Designing a Minibinder Against a HIT Domain-Containing Protein

The target is a HIT domain-containing protein: MSLFTKIIRKEIPSCKVGAGELWYAFLDINPRRAGHTLVVPVEEKQRLAELSAESRAALMEGVADAQRRLGKVFDTQDFTVVLHDGPLAGQEVPHVHIHVMPRTSGDGGRCAGMAAFPDAPPIGSVEPDFAALGALSEKLQAA

The starting design is a helical minibinder of 79 residues: SKKELSPETLRRLREAYARSPLIFLNKAEEEIGEELFDYVVKEVMKKHPGIKNYGELAKEVLKELEENFEKYQEMLKEF

Predicted structure:
């Protein structure tokens, strides 16, 4: 049983934000922004693609509910929403969780997530390789 | 996998705690096993009824394991 399942069951305490039948939301205690919220499915799966369609839909309802609550408290309609899907992407607890962070004017870099890929050229600094994109597109469609 | 509570276990758990309370709690369960972990969490909650979140819990669980190291090392043999 994962740490987040124990939080959902109230065996481990949390700062609750909201809950539904198939999702739970609580505050990150080391927030990157005030109101940094974690939204988790009740279905205990490590990866997004392993969730049932119903659990994936419920997870996104939980995200929307958190955004509504955070939007009211922080007077914003803008959020950074992040999922680290798997250990190589930075998942530290093996249970799907979505980060929801309210954004306000002047709070920092708008595209901070893009800085995580230092090998990528700056946007607009190189001409797109349209032939390679077409080939990759065909390969992905055939997968 | 092999459950263990040793001085090296505590060192790894301190390192995990320094990174994040969530990382610590997850690693503590992995290292000492779910049965002992759940027992320690229950004992901490009894001793500290004012704990309101997993961050406060993590702090007290680490202290509990450190301060009662020999007790819990013996208990692990029972699980």
């Amino acid at each position: 049983m994962s740490l987040f399942t124990k939080i959902i069951r109230k065996e481990i305490p949390s700062c609750k934000v909201g809950a539904g039948e198939l999702w739970y939301a609580f505050l990150d205690i080391n927030p990157r922004r005030a109101g940094h919220t974690l939204v988790v499915p009740v279905e205990e799966k490590q990866r997004l693609a392993e969730l049932s369609a119903e659990s994936r839909a419920a997870l996104m309802e939980g995200v929307a509910d958190a955004q509504r609550r955070l939007g009211k408290v922080f007077d914003t309609q803008d959020f950074t929403v992040v999922l680290h899907d798997g250990p190589l992407a930075g998942q530290e607890v093996p249970h799907v969780h979505i980060h929801v962070m309210p954004r306000t004017s002047g709070d920092g870099g708008r595209c901070a997530g893009m800085a995580a890929f230092p090998d990528a050229p700056p946007i607009g600094s190189v001409e797109p390789d349209f032939a390679a994109l077409g080939a990759l597109s065909e390969k992905l469609q055939a997968a | 996998s092999k459950k263990e509570l040793s001085p090296e276990t505590l060192r790894r758990l301190r390192e995990a705690y320094a990174r994040s309370p969530l990382i610590f709690l997850n690693k503590a369960e992995e290292e000492i096993g779910e049965e002992l972990f759940d027992y320690v969490v229950k004992e901490v909650m009894k001793k500290h009824p004012g704990i309101k979140n997993y961050g406060e819990l993590a702090k007290e669980v680490l202290k509990e394991l450190e301060e009662n190291f020999e007790k819990y090392q013996e208990m692990l043999k029972e699980f």

The site on the target includes a helix bearing Leu3, Phe4 and Lys6, and a loop running from Glu11 to Cys15. It also takes in Phe26 on a strand, Ile29 on the loop that follows, and Glu92 and Val93 on another loop. The binder meets this mix of nonpolar and charged side chains mainly with helices 2, 3 and 4.

All structures and effects described here come from computational predictions of the interface, not from measurements. Each variant is made from, and compared with, the best design so far, called the baseline. Changes are always in the binder.

1. The first change is Leu57 to Phe in helix 4, where the leucine rests against target Ile12. The variant is predicted to lose affinity, so the baseline stays. Phe57 keeps Ile12 and reaches target Pro13, which binder Ile51 now also contacts. These added contacts do not explain the loss, though the ring may fit this space less comfortably.

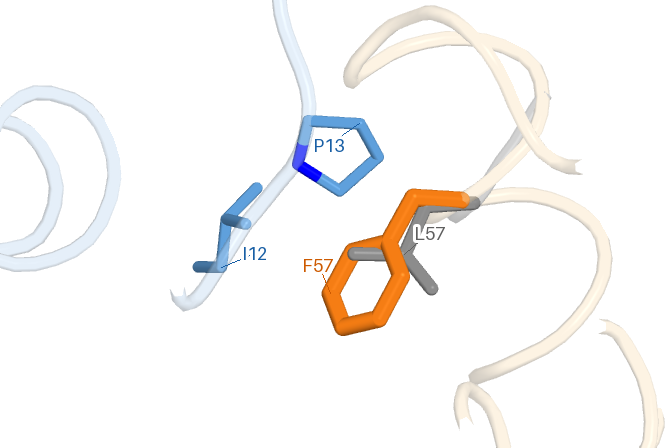
Leu57 to Phe beside target Ile12 and Pro13, with the old side chain gray, the new one orange and target residues blue. These views use one predicted model apiece and draw its polar contacts as dashes; a bond that most other predictions lack is treated as absent in the text.

2. This variant combines Glu34 to Leu and Asp38 to Tyr in helix 3 with Ile51 to Tyr in the following loop. Both acids form salt bridges with target Lys6, while Ile51 grazes target Pro13. With these changes, the modelled association seems to deteriorate sharply, and no reliable bound arrangement emerges. Removing both acids from the lysine is a plausible cause, but the three effects cannot be separated.

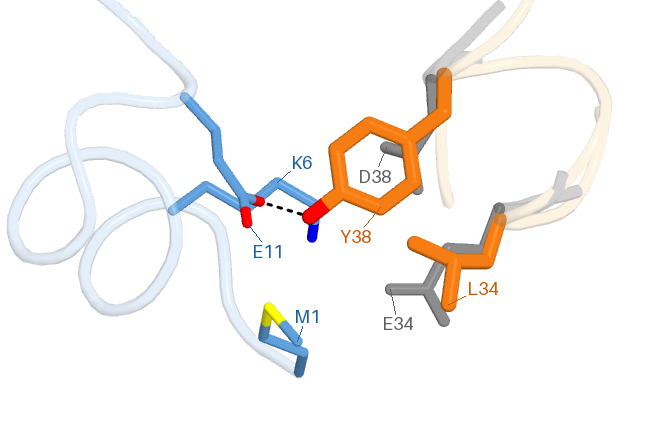
Asp38 to Tyr and Glu34 to Leu, with target Met1, Lys6 and Glu11.

3. Next is Asn53 to Phe, in the loop before helix 4, where the asparagine lies against target Ser14, Cys15 and Ile29. My read of the prediction is probably a large loss in affinity. The binder can no longer be placed with confidence. A small polar side chain may suit this turn in a way that a bulky ring cannot.

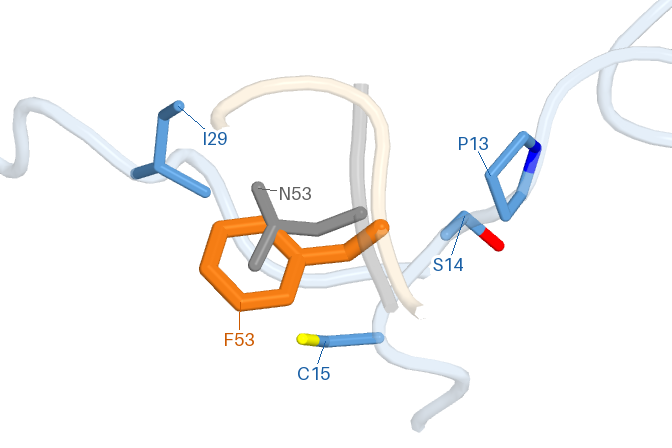
Asn53 to Phe, with target Pro13, Ser14, Cys15 and Ile29.

4. Met45 to Trp alters a helix 3 residue that leans on target Pro13. This change is expected to make binding much weaker. Trp45 still meets Pro13 and adds target Glu11, so lost contact is not the explanation. The large, rigid indole may be hard to accommodate where a slimmer chain fits.

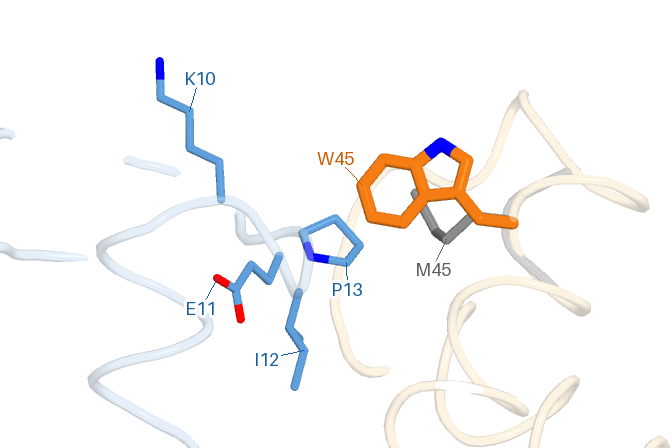
Met45 to Trp, with target Lys10, Glu11, Ile12 and Pro13.

5. Ile23 to Leu in helix 2 comes with the loop changes Lys52 to Glu and Asn53 to Glu. Ile23 contacts target Glu92, Lys52 brushes target Pro13 and Ser14, and Asn53 meets target Ser14, Cys15 and Ile29. The variant is predicted to lose affinity. Leu23 keeps its partner and Glu52 stays peripheral, but Glu53 loses Ile29. That may contribute, and a new hydrogen bond from binder Tyr54 to the backbone of target Leu27 apparently does not compensate.

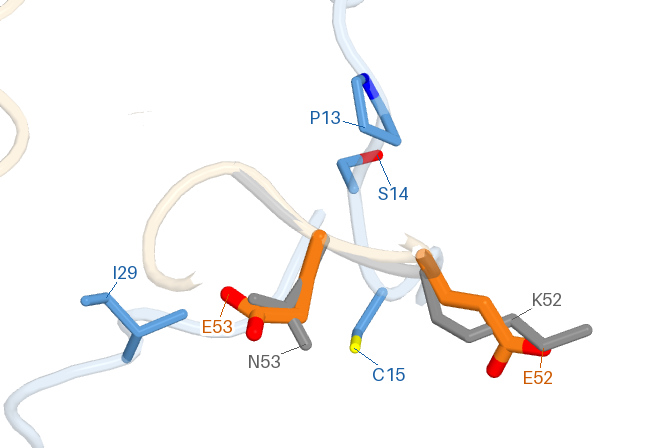
Asn53 to Glu and Lys52 to Glu, with target Pro13, Ser14, Cys15 and Ile29.

6. The changes are Pro21 to Met in helix 2, Glu34 to Asp and Lys52 to Leu. Pro21 sits against target Ile29, Glu34 lies along target Lys6 and pairs with its charge, and Lys52 skims target Pro13 and Ser14. The computed association seems to deteriorate greatly. Met21 trades the Ile29 contact for a backbone hydrogen bond to target Asn30, while Leu52 remains marginal. The shorter Asp34 keeps the salt bridge but no longer lies along the lysine. Lost packing at either 21 or 34 could be responsible.

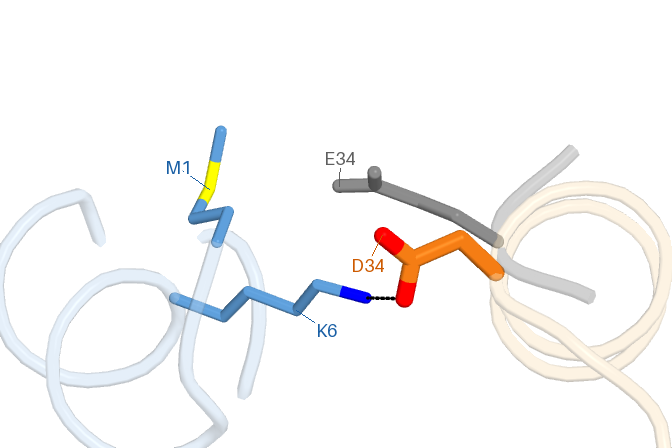
Glu34 to Asp, with target Met1 and Lys6.

7. Asn53 to Leu replaces the loop residue beside target Ser14, Cys15 and Ile29. I read this prediction as a probable large loss in affinity, and it offers no dependable bound structure. Leucine is close to asparagine in size, so bulk alone seems unlikely to account for both this result and the one for Phe. The polar amide, or the backbone shapes that asparagine permits, may matter.

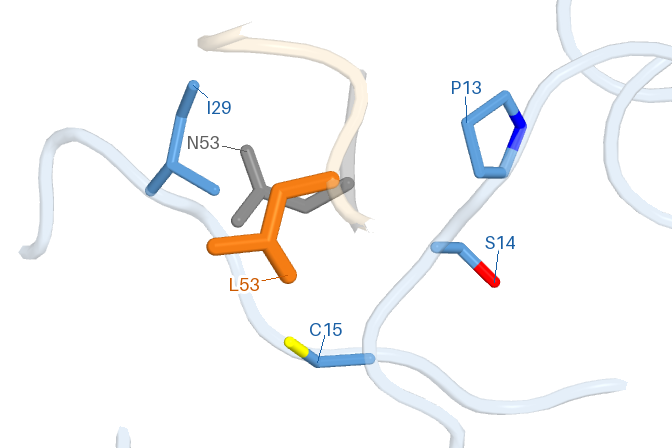
Asn53 to Leu, with target Pro13, Ser14, Cys15 and Ile29.

8. Arg19 to Lys in helix 1 accompanies Glu34 to Lys and Phe37 to Trp in helix 3. Arg19 and Glu34 form salt bridges with target Glu92 and Lys6 respectively, and Phe37 rests on target Ile12. Together the changes are expected to make binding far weaker. Neither new lysine holds a steady contact, Trp37 only grazes Lys6, and even the unchanged binder Asp38 loses its bridge. Repulsion between binder Lys34 and target Lys6 may help displace the helix, though no single change is isolated.

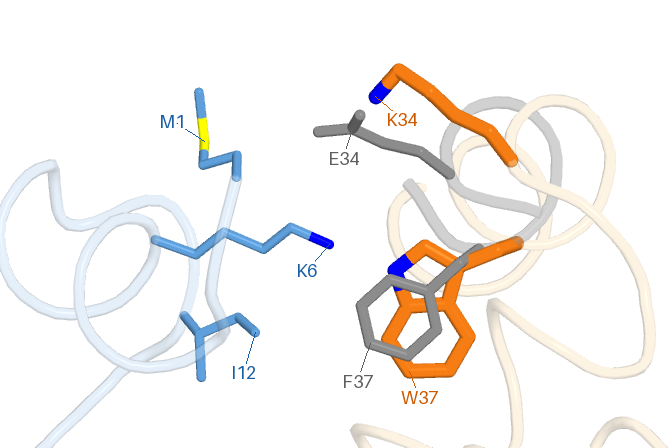
Phe37 to Trp and Glu34 to Lys, with target Met1, Lys6 and Ile12.

9. Tyr54 to Lys falls in helix 4. The tyrosine lies against target Phe26 and Ile29, hydrogen bonds to the Ile29 backbone, and pairs its own backbone with that of target Pro13. The variant is predicted to lose much of its affinity, and its position on the target becomes uncertain. A flexible, charged chain probably cannot replace a ring that covers nonpolar surface while positioning a hydroxyl.

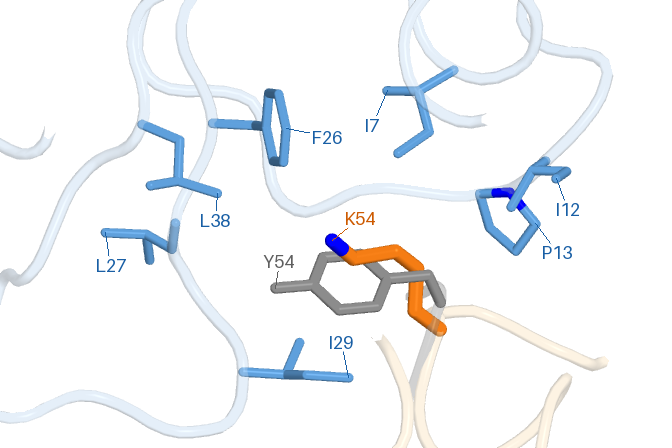
Tyr54 to Lys, with target Ile7, Ile12, Pro13, Phe26, Leu27, Ile29 and Leu38.

10. This variant carries Pro21 to Ile and Ile23 to Asp in helix 2, plus Val41 to Lys in helix 3. The old residues touch target Ile29, Glu92 and, faintly, Glu11, in that order. The modelled association seems to deteriorate severely, leaving no trustworthy contacts to inspect. Asp23 would put a negative charge near target Glu92, which is one possible cause among the three.

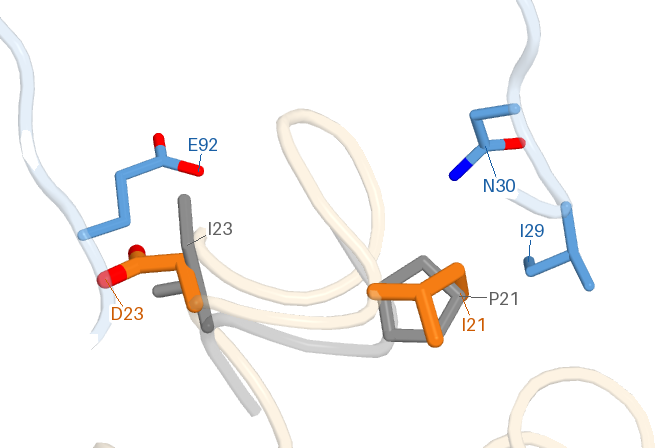
Pro21 to Ile and Ile23 to Asp, with target Ile29, Asn30 and Glu92.

11. Glu29 to Leu replaces a helix 2 residue that forms a salt bridge with target Lys6. My read of the prediction is probably a gain in affinity, and this variant becomes the baseline. Leu29 nestles against target Leu3 and Lys6, and binder Phe37 now meets Lys6 too. Lysine has a long hydrocarbon stem, and covering it may be worth more than another acid when binder Glu34 and Asp38 are already near its charge. The gain comes even though Asp38 now sits close to the like charge of target Glu11.

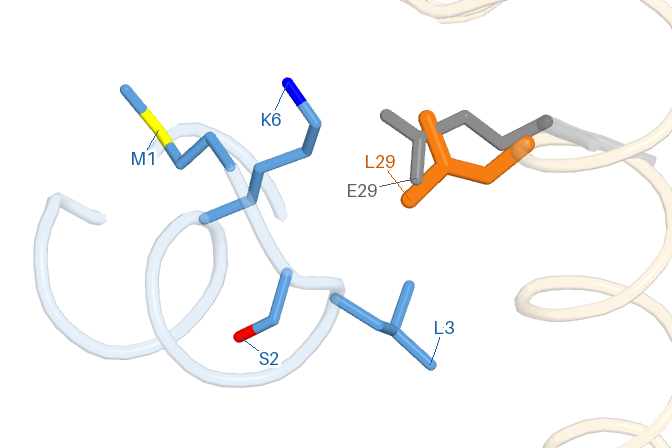
Glu29 to Leu, with target Met1, Ser2, Leu3 and Lys6.

12. Thr9 to Val lies in helix 1, at a position with no lasting target contact. Binding is expected to be essentially no different, and the change is not kept. Val9 is also out of contact, which probably explains why exchanging a hydroxyl for a methyl matters so little.

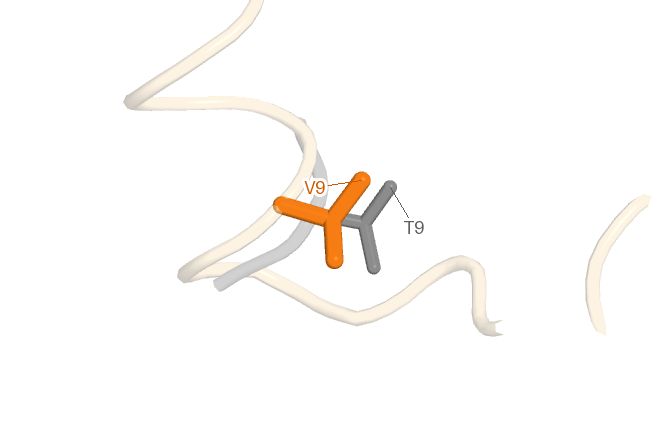
Thr9 to Val, with no target residue near enough to be drawn.

13. The changes are Leu22 to Ile in helix 2, Asn53 to Lys and Leu57 to Met. In this baseline Leu22 fits among target Leu3, Phe4 and Val93, Asn53 touches target Cys15, and Leu57 touches target Ile12. The variant is predicted to lose a great deal of affinity. Ile22 no longer reaches Val93, Lys53 keeps Cys15, and Met57 adds target Pro13. The altered branching at 22 may hurt, but losing Asn53 is equally suspect, given variants 3 and 7.

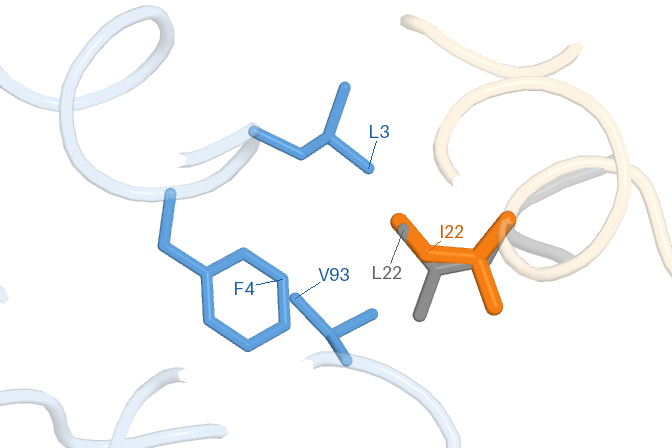
Leu22 to Ile, with target Leu3, Phe4 and Val93.

14. Glu30 to Gln in helix 2 joins Ile51 to Leu and Lys52 to Leu. Glu30 just reaches target Pro94, both loop residues skim target Pro13, and Lys52 also skims target Ser14. The computed association seems to hold, and the baseline is unchanged. Gln30 has no steady contact and both leucines touch only lightly, while binder Leu57 picks up Pro13. These rim positions appear tolerant, which suggests that Leu52 is not the main problem in variant 6.

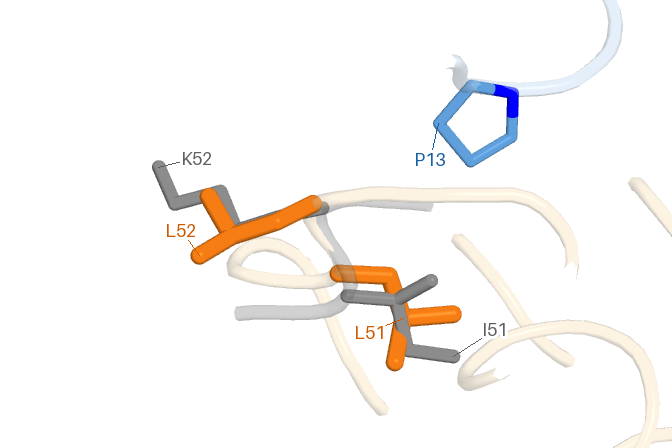
Lys52 to Leu and Ile51 to Leu, with target Pro13.

15. Glu34 to Phe replaces the helix 3 acid that lies along target Lys6, bridges to its charge and, in this baseline, hydrogen bonds to the backbone of target Met1. I read the prediction as a probable steep loss in affinity. Phe34 finds no stable partner. This change stands alone, so it supports the inference that glutamate's charge and reach matter here. Compare binder position 29: acids facing the same lysine need not be equally useful.

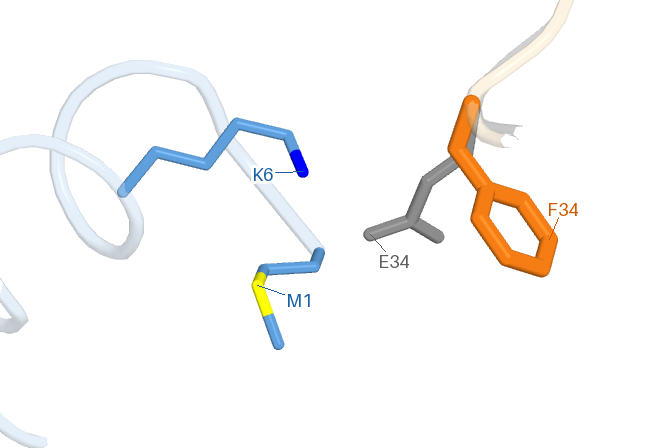
Glu34 to Phe, with target Met1 and Lys6.

16. Leu25 to Arg in helix 2 is combined with Glu34 to Gly and Tyr54 to Leu. Leu25 covers target Leu3, Glu34 engages target Met1 and Lys6, and Tyr54 meets target Pro13, Phe26 and Ile29. These changes are expected to make binding much weaker, and no convincing complex results. Any of them could contribute, since they put charge beside a nonpolar patch, remove a salt bridge and discard the tyrosine's ring and hydroxyl.

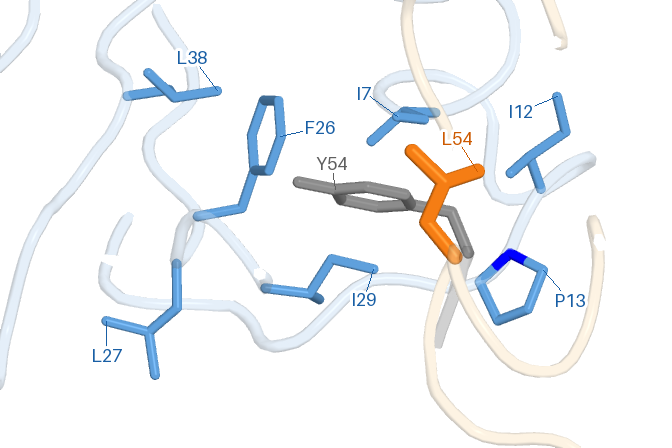
Tyr54 to Leu, with the variant laid onto the earlier design's pose, beside target Ile7, Ile12, Pro13, Phe26, Leu27, Ile29 and Leu38.

17. This variant has Ala18 to Gly in helix 1, Pro21 to Ala in helix 2 and Met45 to Leu in helix 3. Ala18 has no regular partner, Pro21 rests on target Ile29, and Met45 rests on target Pro13. The variant is predicted to gain affinity and becomes the baseline. Gly18 stays out of contact, Ala21 makes a backbone hydrogen bond to target Asn30, and Leu45 keeps Pro13. Binder Ser20 and Tyr54 gain target Asn30 and Ser14 respectively, while binder Leu22 lets go of target Leu3 and Val93. The start of helix 2 may settle more favorably, but no one change can take the credit. Met21 makes the same hydrogen bond in variant 6, so that bond does not guarantee a gain.

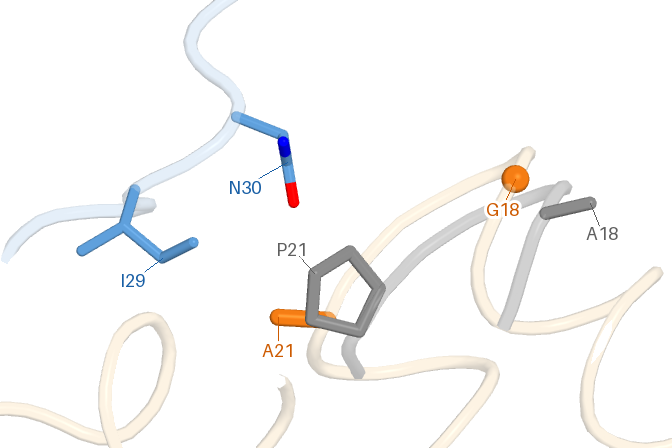
Pro21 to Ala and Ala18 to Gly, with target Ile29 and Asn30.

The best design overall is variant 17, which carries Ala18 to Gly, Pro21 to Ala, Glu29 to Leu and Met45 to Leu. It is predicted to bind far better than the start, and its interface is modelled with confidence.

Its sequence is: SKKELSPETLRRLREAYGRSALIFLNKALEEIGEELFDYVVKEVLKKHPGIKNYGELAKEVLKELEENFEKYQEMLKEF

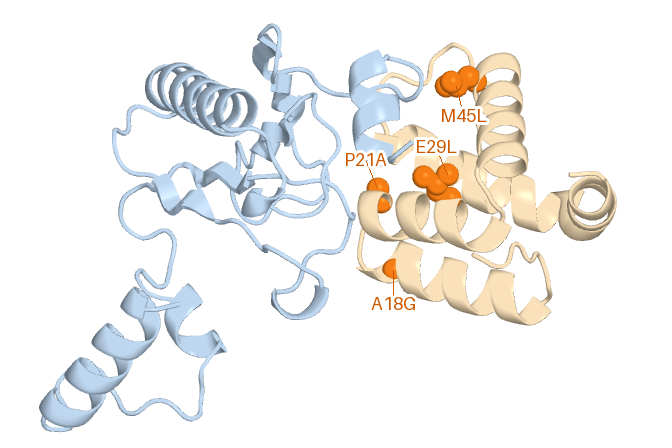
The whole final complex, with the target pale blue, the binder pale orange and the side chains that differ from the start as orange spheres.

Against this target, the predictions favor a binder that meets both the charge and the stem of target Lys6. Binder Glu34 and Asp38 supply the salt bridges, while Leu29 and Phe37 supply nonpolar cover. They also favor tyrosine at binder position 54, with its ring against target Phe26 and Ile29 and its hydrogen bonds to the target backbone, and asparagine just before it at 53. Single changes support the choices at 29, 34, 53 and 54.

Along target Ile12 and Pro13, the predictions favor medium-sized aliphatic side chains, such as the leucines at binder positions 57 and 45. Elsewhere the evidence comes from combined changes and is less certain. The best design keeps Leu22 and Leu25 against target Phe4 and Leu3, sets Arg19 and Ile23 against target Glu92, and brings the small Ser20 and Ala21 up to target Asn30.

The predictions argue against aromatic rings at binder positions 45 and 57, nonpolar replacements for Asn53, and giving up Glu34 or Tyr54. The substitutions in variants 12 and 14, away from the site or at its rim, offer little, and touching more of the target does not in itself improve predicted affinity.